Engineer: The target is the antirestriction protein ArdR from Enterobacteriaceae, possibly just one domain of it: MINIREEDKHKYGEEVYHHFRRQGNHRWDTFIYRNESDIYTVIFRHSYNKIFPDGVKRSQIRDEKMIKAKGIKSLRDADYPDYKDVHILKESAFYKSRVEGDIDER

The starting minibinder is: GPLDFFNDENAERHAVQVLEYMKENGMDVSKLGSMTEDEFEDVLDIVDNFVFDILEEAGIDLNKDGIPDELWDLYIKEVGKRLKELARAQ

Predicted starting complex, target first:
Amino acid sequence: MINIREEDKHKYGEEVYHHFRRQGNHRWDTFIYRNESDIYTVIFRHSYNKIFPDGVKRSQIRDEKMIKAKGIKSLRDADYPDYKDVHILKESAFYKSRVEGDIDER
Amino acid sequence: GPLDFFNDENAERHAVQVLEYMKENGMDVSKLGSMTEDEFEDVLDIVDNFVFDILEEAGIDLNKDGIPDELWDLYIKEVGKRLKELARAQ
Repeated sequence: MINIREEDKHKYGEEVYHHFRRQGNHRWDTFIYRNESDIYTVIFRHSYNKIFPDGVKRSQIRDEKMIKAKGIKSLRDADYPDYKDVHILKESAFYKSRVEGDIDER
Repeated sequence: GPLDFFNDENAERHAVQVLEYMKENGMDVSKLGSMTEDEFEDVLDIVDNFVFDILEEAGIDLNKDGIPDELWDLYIKEVGKRLKELARAQ
């Protein structure tokens, strides 16, 4: 079995964010990596369980979107797709503290 | 809008389409109406795979903010229920 996540870390750098959620047979992952040159790679990965003729269920990647951003300001201003996972990312502790800073003083 | 996809008329239509798909692919549909919940889980996975292709062809994205996460699961269960009923009527 290929370890996609280890290949991604080798290719894109340190994993600084990960979230996943499941919706029936579907799995939605969001990864953010940061390399030594302060380039962030955001990956939105959709996979699902598929039934093959032999009855075996196997997870398959269905779609993947990638965004590259140099530096934290570019990561903030990136052209994110209209995904639920973008909303989840923007509400995360990572995004609020590292990307926007803490906006709530109360 | 995208939420119009998730209605009773479409659930019946999709159940009919899944039944025909299963017949065309040599699957044994005679036992669908009497399957246990555990046995039917594999059928629900087939329903999910089939209906997702229809949804994608219609340009609908499950990952959009306007579609509640639980709606897909409920819809697939509804299509499955109708599929069992159709099989019983055979």

Analyst: Every structure and ranking here is a prediction, with no measured affinity behind it.

Engineer: What happens with D42P in the binder's second helix and D69E in its third?

Analyst: The variant ranks worse, and its placement is uncertain. D42 only grazed the target's I51, but D69 made salt bridges to the target's R21 and K84. Proline could distort the helix, or the longer glutamate could misplace the charge.

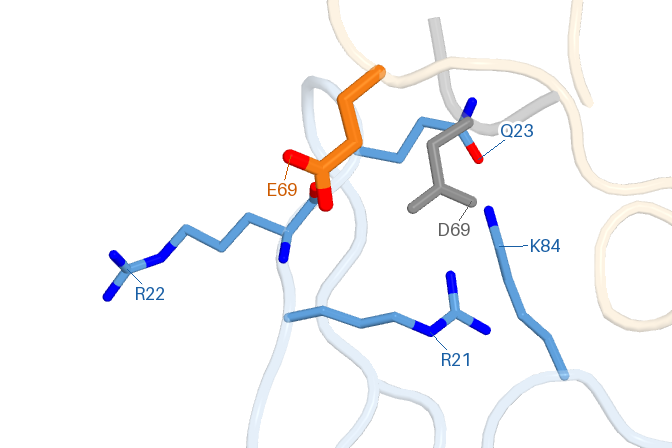
D69E near target R21, Q23 and K84, with the old side chain gray, the new one orange and target residues blue. Throughout, dashed lines are the polar contacts of just the one model drawn; a bond that most other predictions lack is treated as absent in the text.

Engineer: And D53R in helix 2, with D61G in the following loop?

Analyst: Far worse, with no reliable docking. D53 paired with the target's R62, so arginine would replace attraction with repulsion. D61 only brushed the target's Y83, though glycine might also loosen the loop.

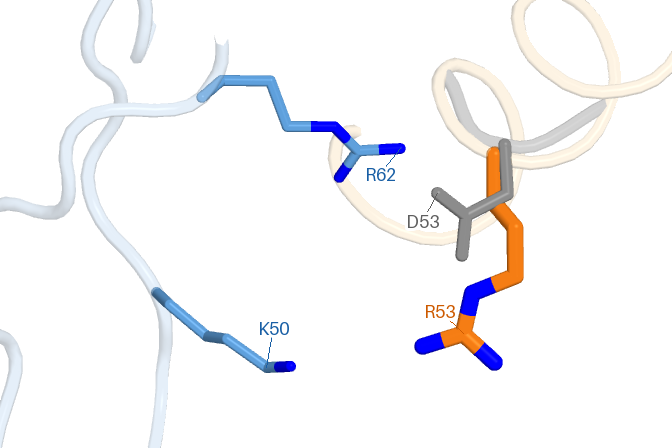
D53R laid onto the parent's pose, beside target K50 and R62.

Engineer: Suppose D53G comes with I67V in that loop.

Analyst: That ranks worse, again without a dependable pose. Glycine gives up the salt bridge to the target's R62 and suits helices poorly. I67 bonded to the target's K84 through its backbone, which valine retains, so I suspect D53G more.

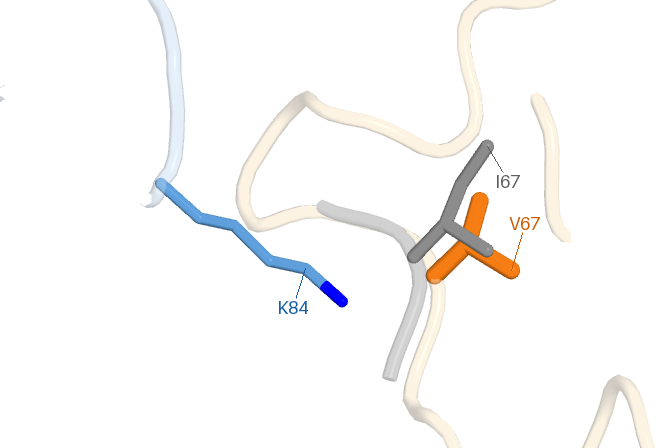
I67V beside target K84.

Engineer: What about the loop swaps L62A and G66P?

Analyst: This variant ranks better and becomes the parent. A62 keeps leucine's contact with the target's W28 and adds a backbone hydrogen bond to its R21. Where glycine had no steady contact, P66 rests against the target's R21 and K84. Proline may also stiffen the loop, but the swaps share the credit.

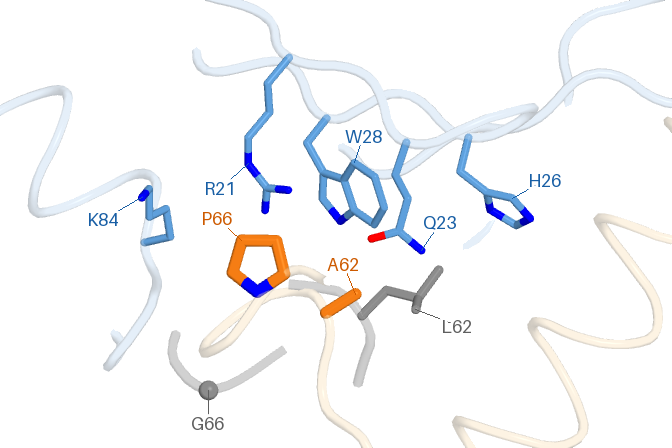
L62A and G66P among target R21, W28 and K84.

Engineer: Next come D48S in helix 2 and K64R in the loop.

Analyst: Together they rank worse. R64 preserves lysine's salt bridge to the target's D82. S48 still hydrogen-bonds to the target's N25 but loses aspartate's snug fit against G24 and N25, and the binder's A62 loses its contacts too. Serine may simply be too small.

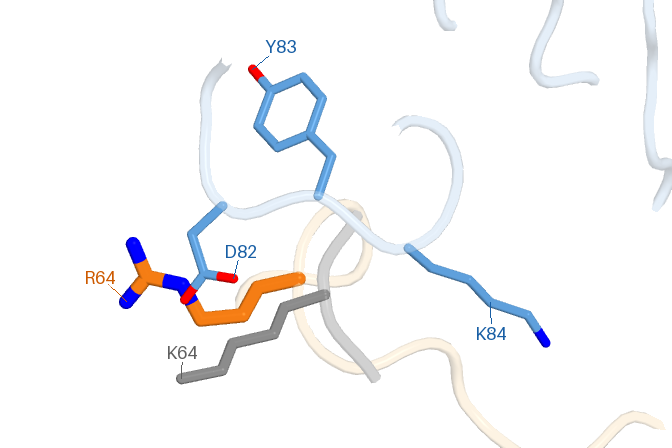
K64R beside target D82, Y83 and K84.

Engineer: How do K64W and P66K fare in the loop?

Analyst: Far worse than the parent, with no trustworthy placement. Tryptophan cannot replace the salt bridge to the target's D82, and lysine at 66 would bring positive charge toward the target's R21 and K84. Either could be responsible.

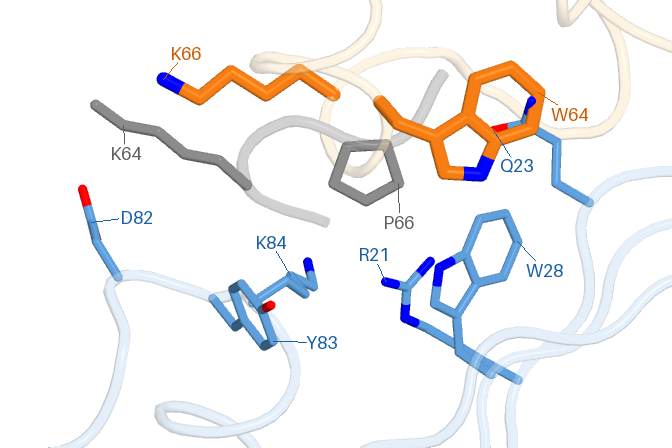
K64W and P66K laid onto the parent's pose, near target R21, D82 and K84.

Engineer: Take D45E in helix 2, with A62S.

Analyst: The ranking is about the same, so the parent stays. E45 keeps the salt bridge to the target's K57 while leaning on I51 and K57 instead of N25. S62 repeats alanine's contacts. Both positions seem to tolerate these modest changes.

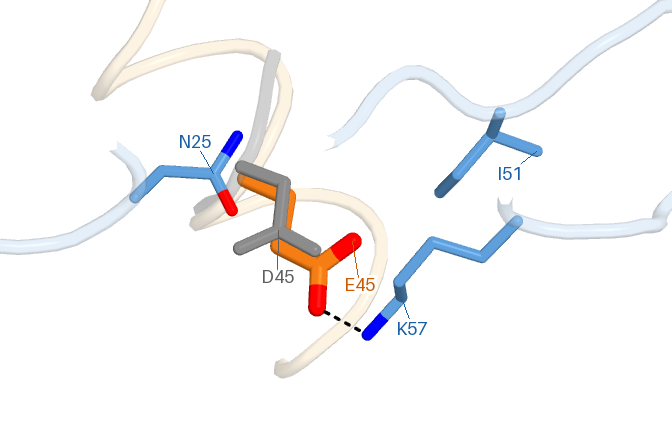
D45E near target N25, I51 and K57.

Engineer: What of E56R in helix 2, plus P66H?

Analyst: The variant ranks far worse and cannot be placed with confidence. E56 formed a salt bridge with the target's R62, which arginine would probably repel. Histidine also removes the proline that nestled against the target's R21 and K84.

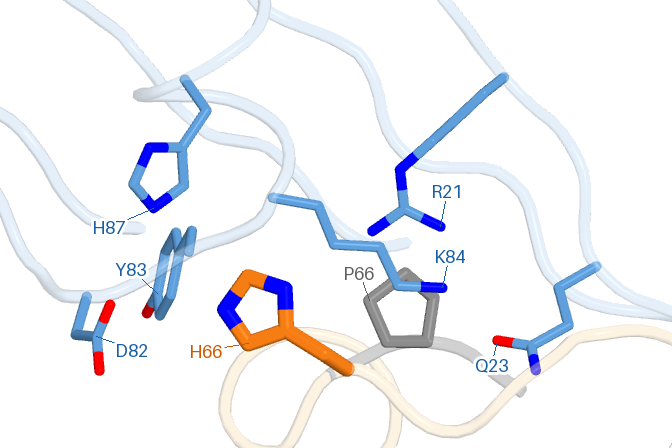
P66H near target R21, Y83 and K84.

Engineer: Now L32I, in the loop before helix 2, and D42N.

Analyst: These rank better, and both carry forward. Neither residue at 32 steadily touches the target, and N42 lies against the target's I51 just as aspartate did in the parent. The contacts don't explain the gain.

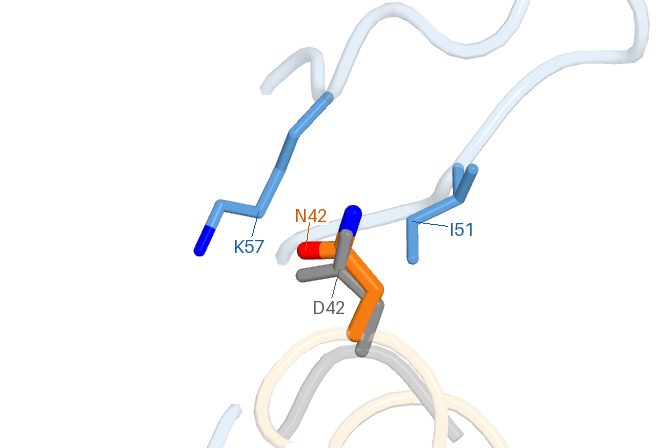
D42N near target I51 and K57.

Engineer: And F52V in helix 2, with A62P?

Analyst: Better, giving a new parent. V52 keeps phenylalanine's contacts with the target's H26, H46 and R62 but no longer reaches W28. P62 still touches W28, without the backbone bond to R21. Elsewhere, binder Y21 gains a hydrogen bond to the backbone of target I51, binder I46 meets that same residue, and binder N25 meets target P53, while some other contacts lapse. The smaller valine may let the binder settle differently, though neither swap is isolated.

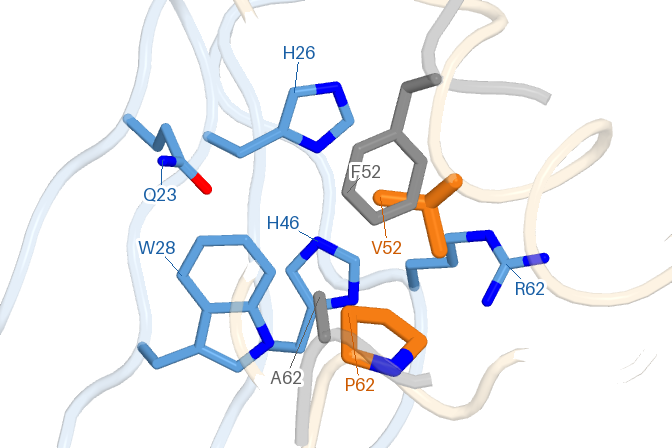
F52V and A62P near target H26, W28, H46 and R62.

Engineer: Where does D48E land, paired with W72Y in helix 3?

Analyst: Far below the parent. E48 stays against the target's G24 and N25 but loses the backbone bond to H26. W72 covered the target's Q23 and H26, whereas tyrosine reaches only Q23. The binder's Y21 and N25 also let go, suggesting a shifted fit.

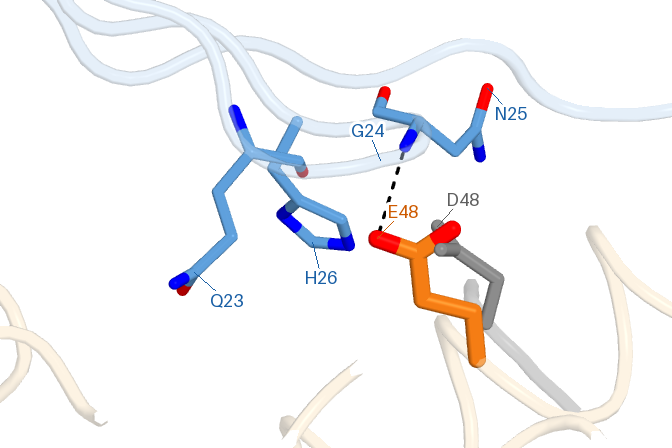
D48E beside target G24, N25 and H26.

Engineer: Consider K64E with D69S.

Analyst: The pair ranks far worse, leaving the docking unresolved. Glutamate would face the target's D82 with a like charge, where lysine made a salt bridge. Serine may also be too short to keep D69's hydrogen bond to the target's Q23.

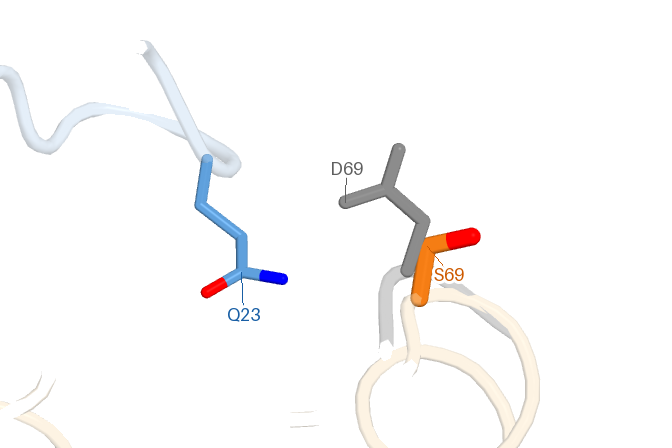
D69S laid onto the parent's pose, beside target Q23.

Engineer: What if W72Y comes with V18S in helix 1?

Analyst: It ranks far worse. Tyrosine again misses the target's H26, and the binder's N49 loses its hold on the target's N49 and K50. Position 18 makes no steady target contact either way, but serine could weaken the binder's own fold.

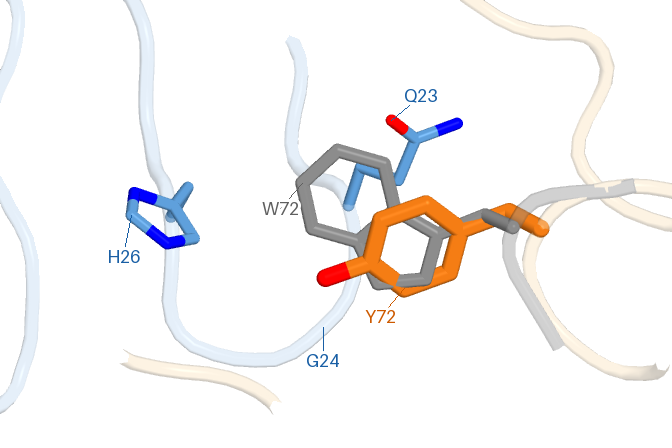
W72Y near target Q23, G24 and H26.

Engineer: How about N25H in the binder's first helix, with D53S?

Analyst: Far worse again, with no convincing pose. The binder's N25 sat against the target's P53, where histidine may fit poorly. Serine, like glycine and arginine before it, cannot supply the negative charge that paired with the target's R62.

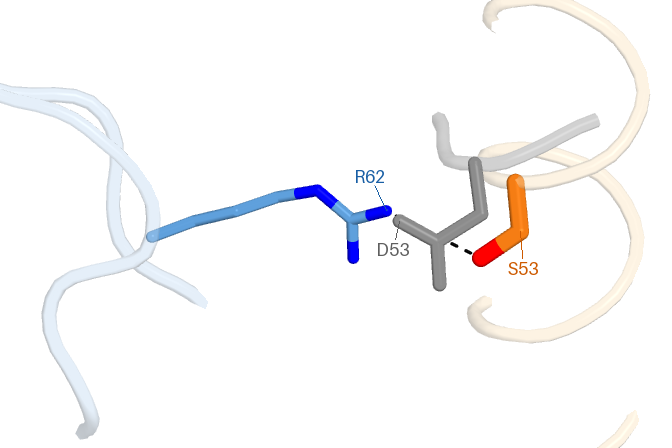
D53S beside target R62.

Engineer: And I46Y with N49F, both in the binder's second helix?

Analyst: That variant ranks far worse. Y46 scarcely reaches the target's I51, which isoleucine pressed against. The binder's N49 hydrogen-bonded to the backbone of target N49 and I51, while F49 only touches target Y48. A phenyl ring cannot make those bonds, a plausible cost along this strand.

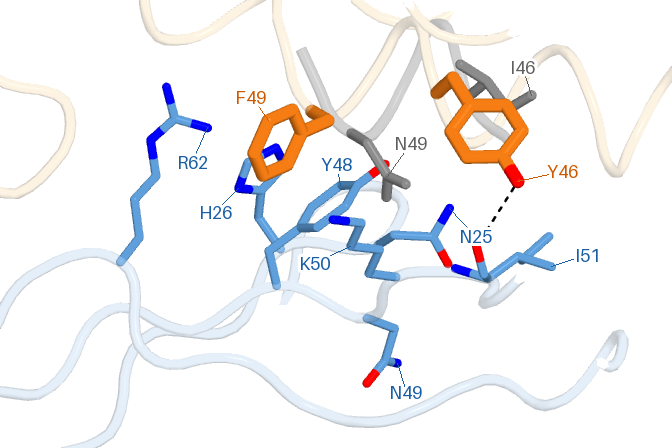
I46Y and N49F near target Y48, N49, K50 and I51.

Engineer: What does D48E do alongside the loop swap N63G?

Analyst: The ranking is far worse, and the pose is in doubt. N63 lay against the target's Y83 and bonded backbone to backbone with K84. Glycine removes the side chain and may loosen that pairing, while glutamate may disturb the fit at the target's G24 and N25.

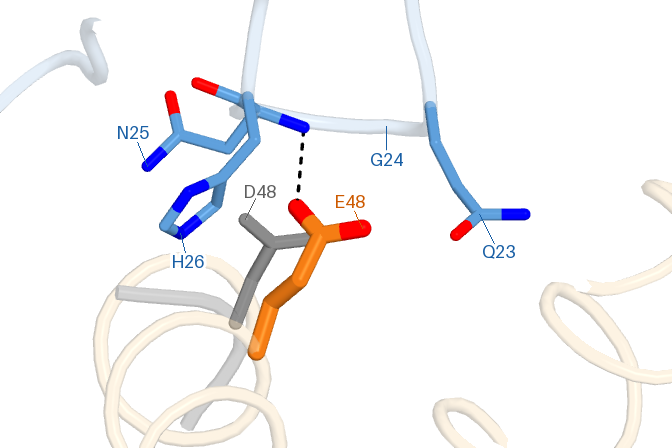
D48E near target G24, N25 and H26.

Engineer: Then P62L with W72Y?

Analyst: They rank far worse. L62 keeps the contact with the target's W28 and even restores the backbone bond to R21. But tyrosine again falls short of the target's H26, and the binder's Y21 and N25 disengage. The recurring loss points toward W72Y, without proving it.

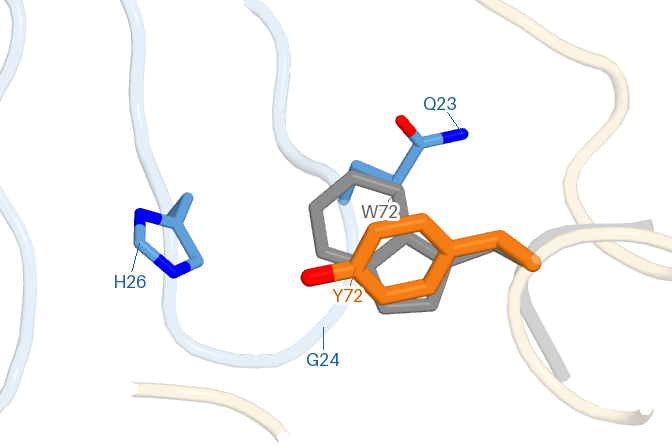
W72Y beside target Q23 and H26.

Engineer: And D48K with W72Y?

Analyst: Also far worse, this time without a credible placement. Lysine puts a long, positive side chain where aspartate fitted closely against the target's G24 and N25, and the larger ring at 72 is gone too. Their effects can't be separated.

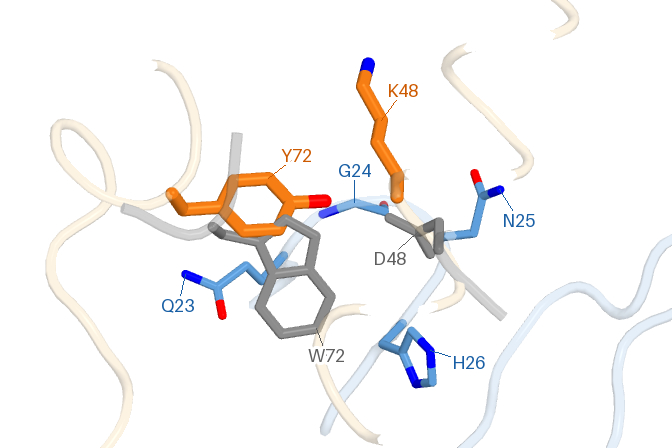
D48K and W72Y near target Q23, G24, N25 and H26.

Engineer: What about the amides D48Q and D69N?

Analyst: The result ranks far worse. Q48 touches only the target's N25, without aspartate's hydrogen bonds. N69 bonds to the backbone of target R22 instead of to Q23, and the binder's Y21 and N25 lose their contacts. Similar polar groups apparently don't preserve the fit.

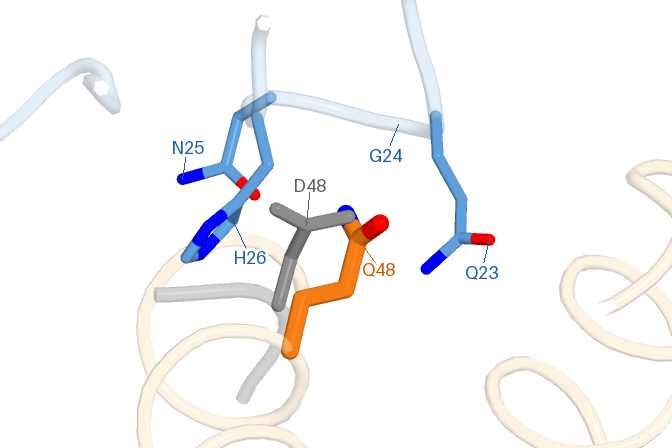
D48Q beside target G24, N25 and H26.

Engineer: Which design comes out best overall?

Analyst: The one carrying L32I, D42N, F52V, L62P and G66P. It ranks far better than the start, and its predicted interface is confident. Its sequence is: GPLDFFNDENAERHAVQVLEYMKENGMDVSKIGSMTEDEFENVLDIVDNFVVDILEEAGIDPNKDPIPDELWDLYIKEVGKRLKELARAQ

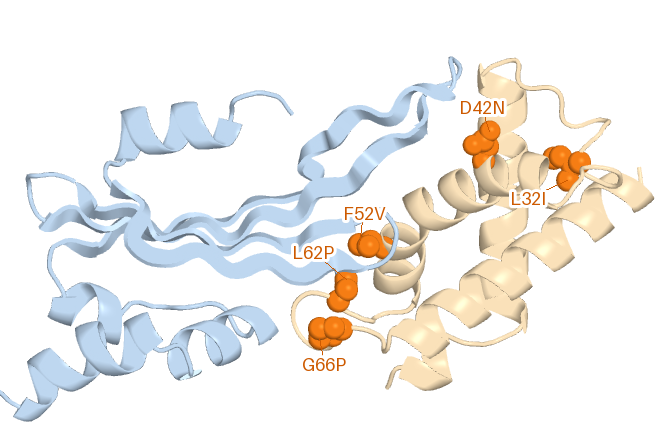
The final complex, with the target pale blue, the binder pale orange and side chains that differ from the start as orange spheres.

Engineer: So what does this target want from a binder?

Analyst: The swaps came in pairs, so individual preferences are inferences. On helix 2, the predictions favor acids facing the target's positive residues: D53 and E56 for R62, and aspartate or glutamate at 45 for K57. They favor a short aspartate at 48 against the target's G24 and N25, and asparagine at 49 to bond with the target's strand backbone. Compact hydrophobic residues suit 46, against the target's I51, and 52, against its H26, H46 and R62. From helix 1, binder Y21 and N25 reach target I51 and P53.

In the loop, they favor prolines at 62 and 66, against the target's W28 and K84, with N63 pairing to K84's backbone and a positive residue at 64 for the target's D82. On helix 3, D69 bonds to the target's Q23, and W72's broad ring spans Q23 and H26.

They argue against reversing or removing the paired charges, putting aromatic rings at 46 and 49 together, shrinking W72 to tyrosine, or replacing D48 or D69, even with a close relative.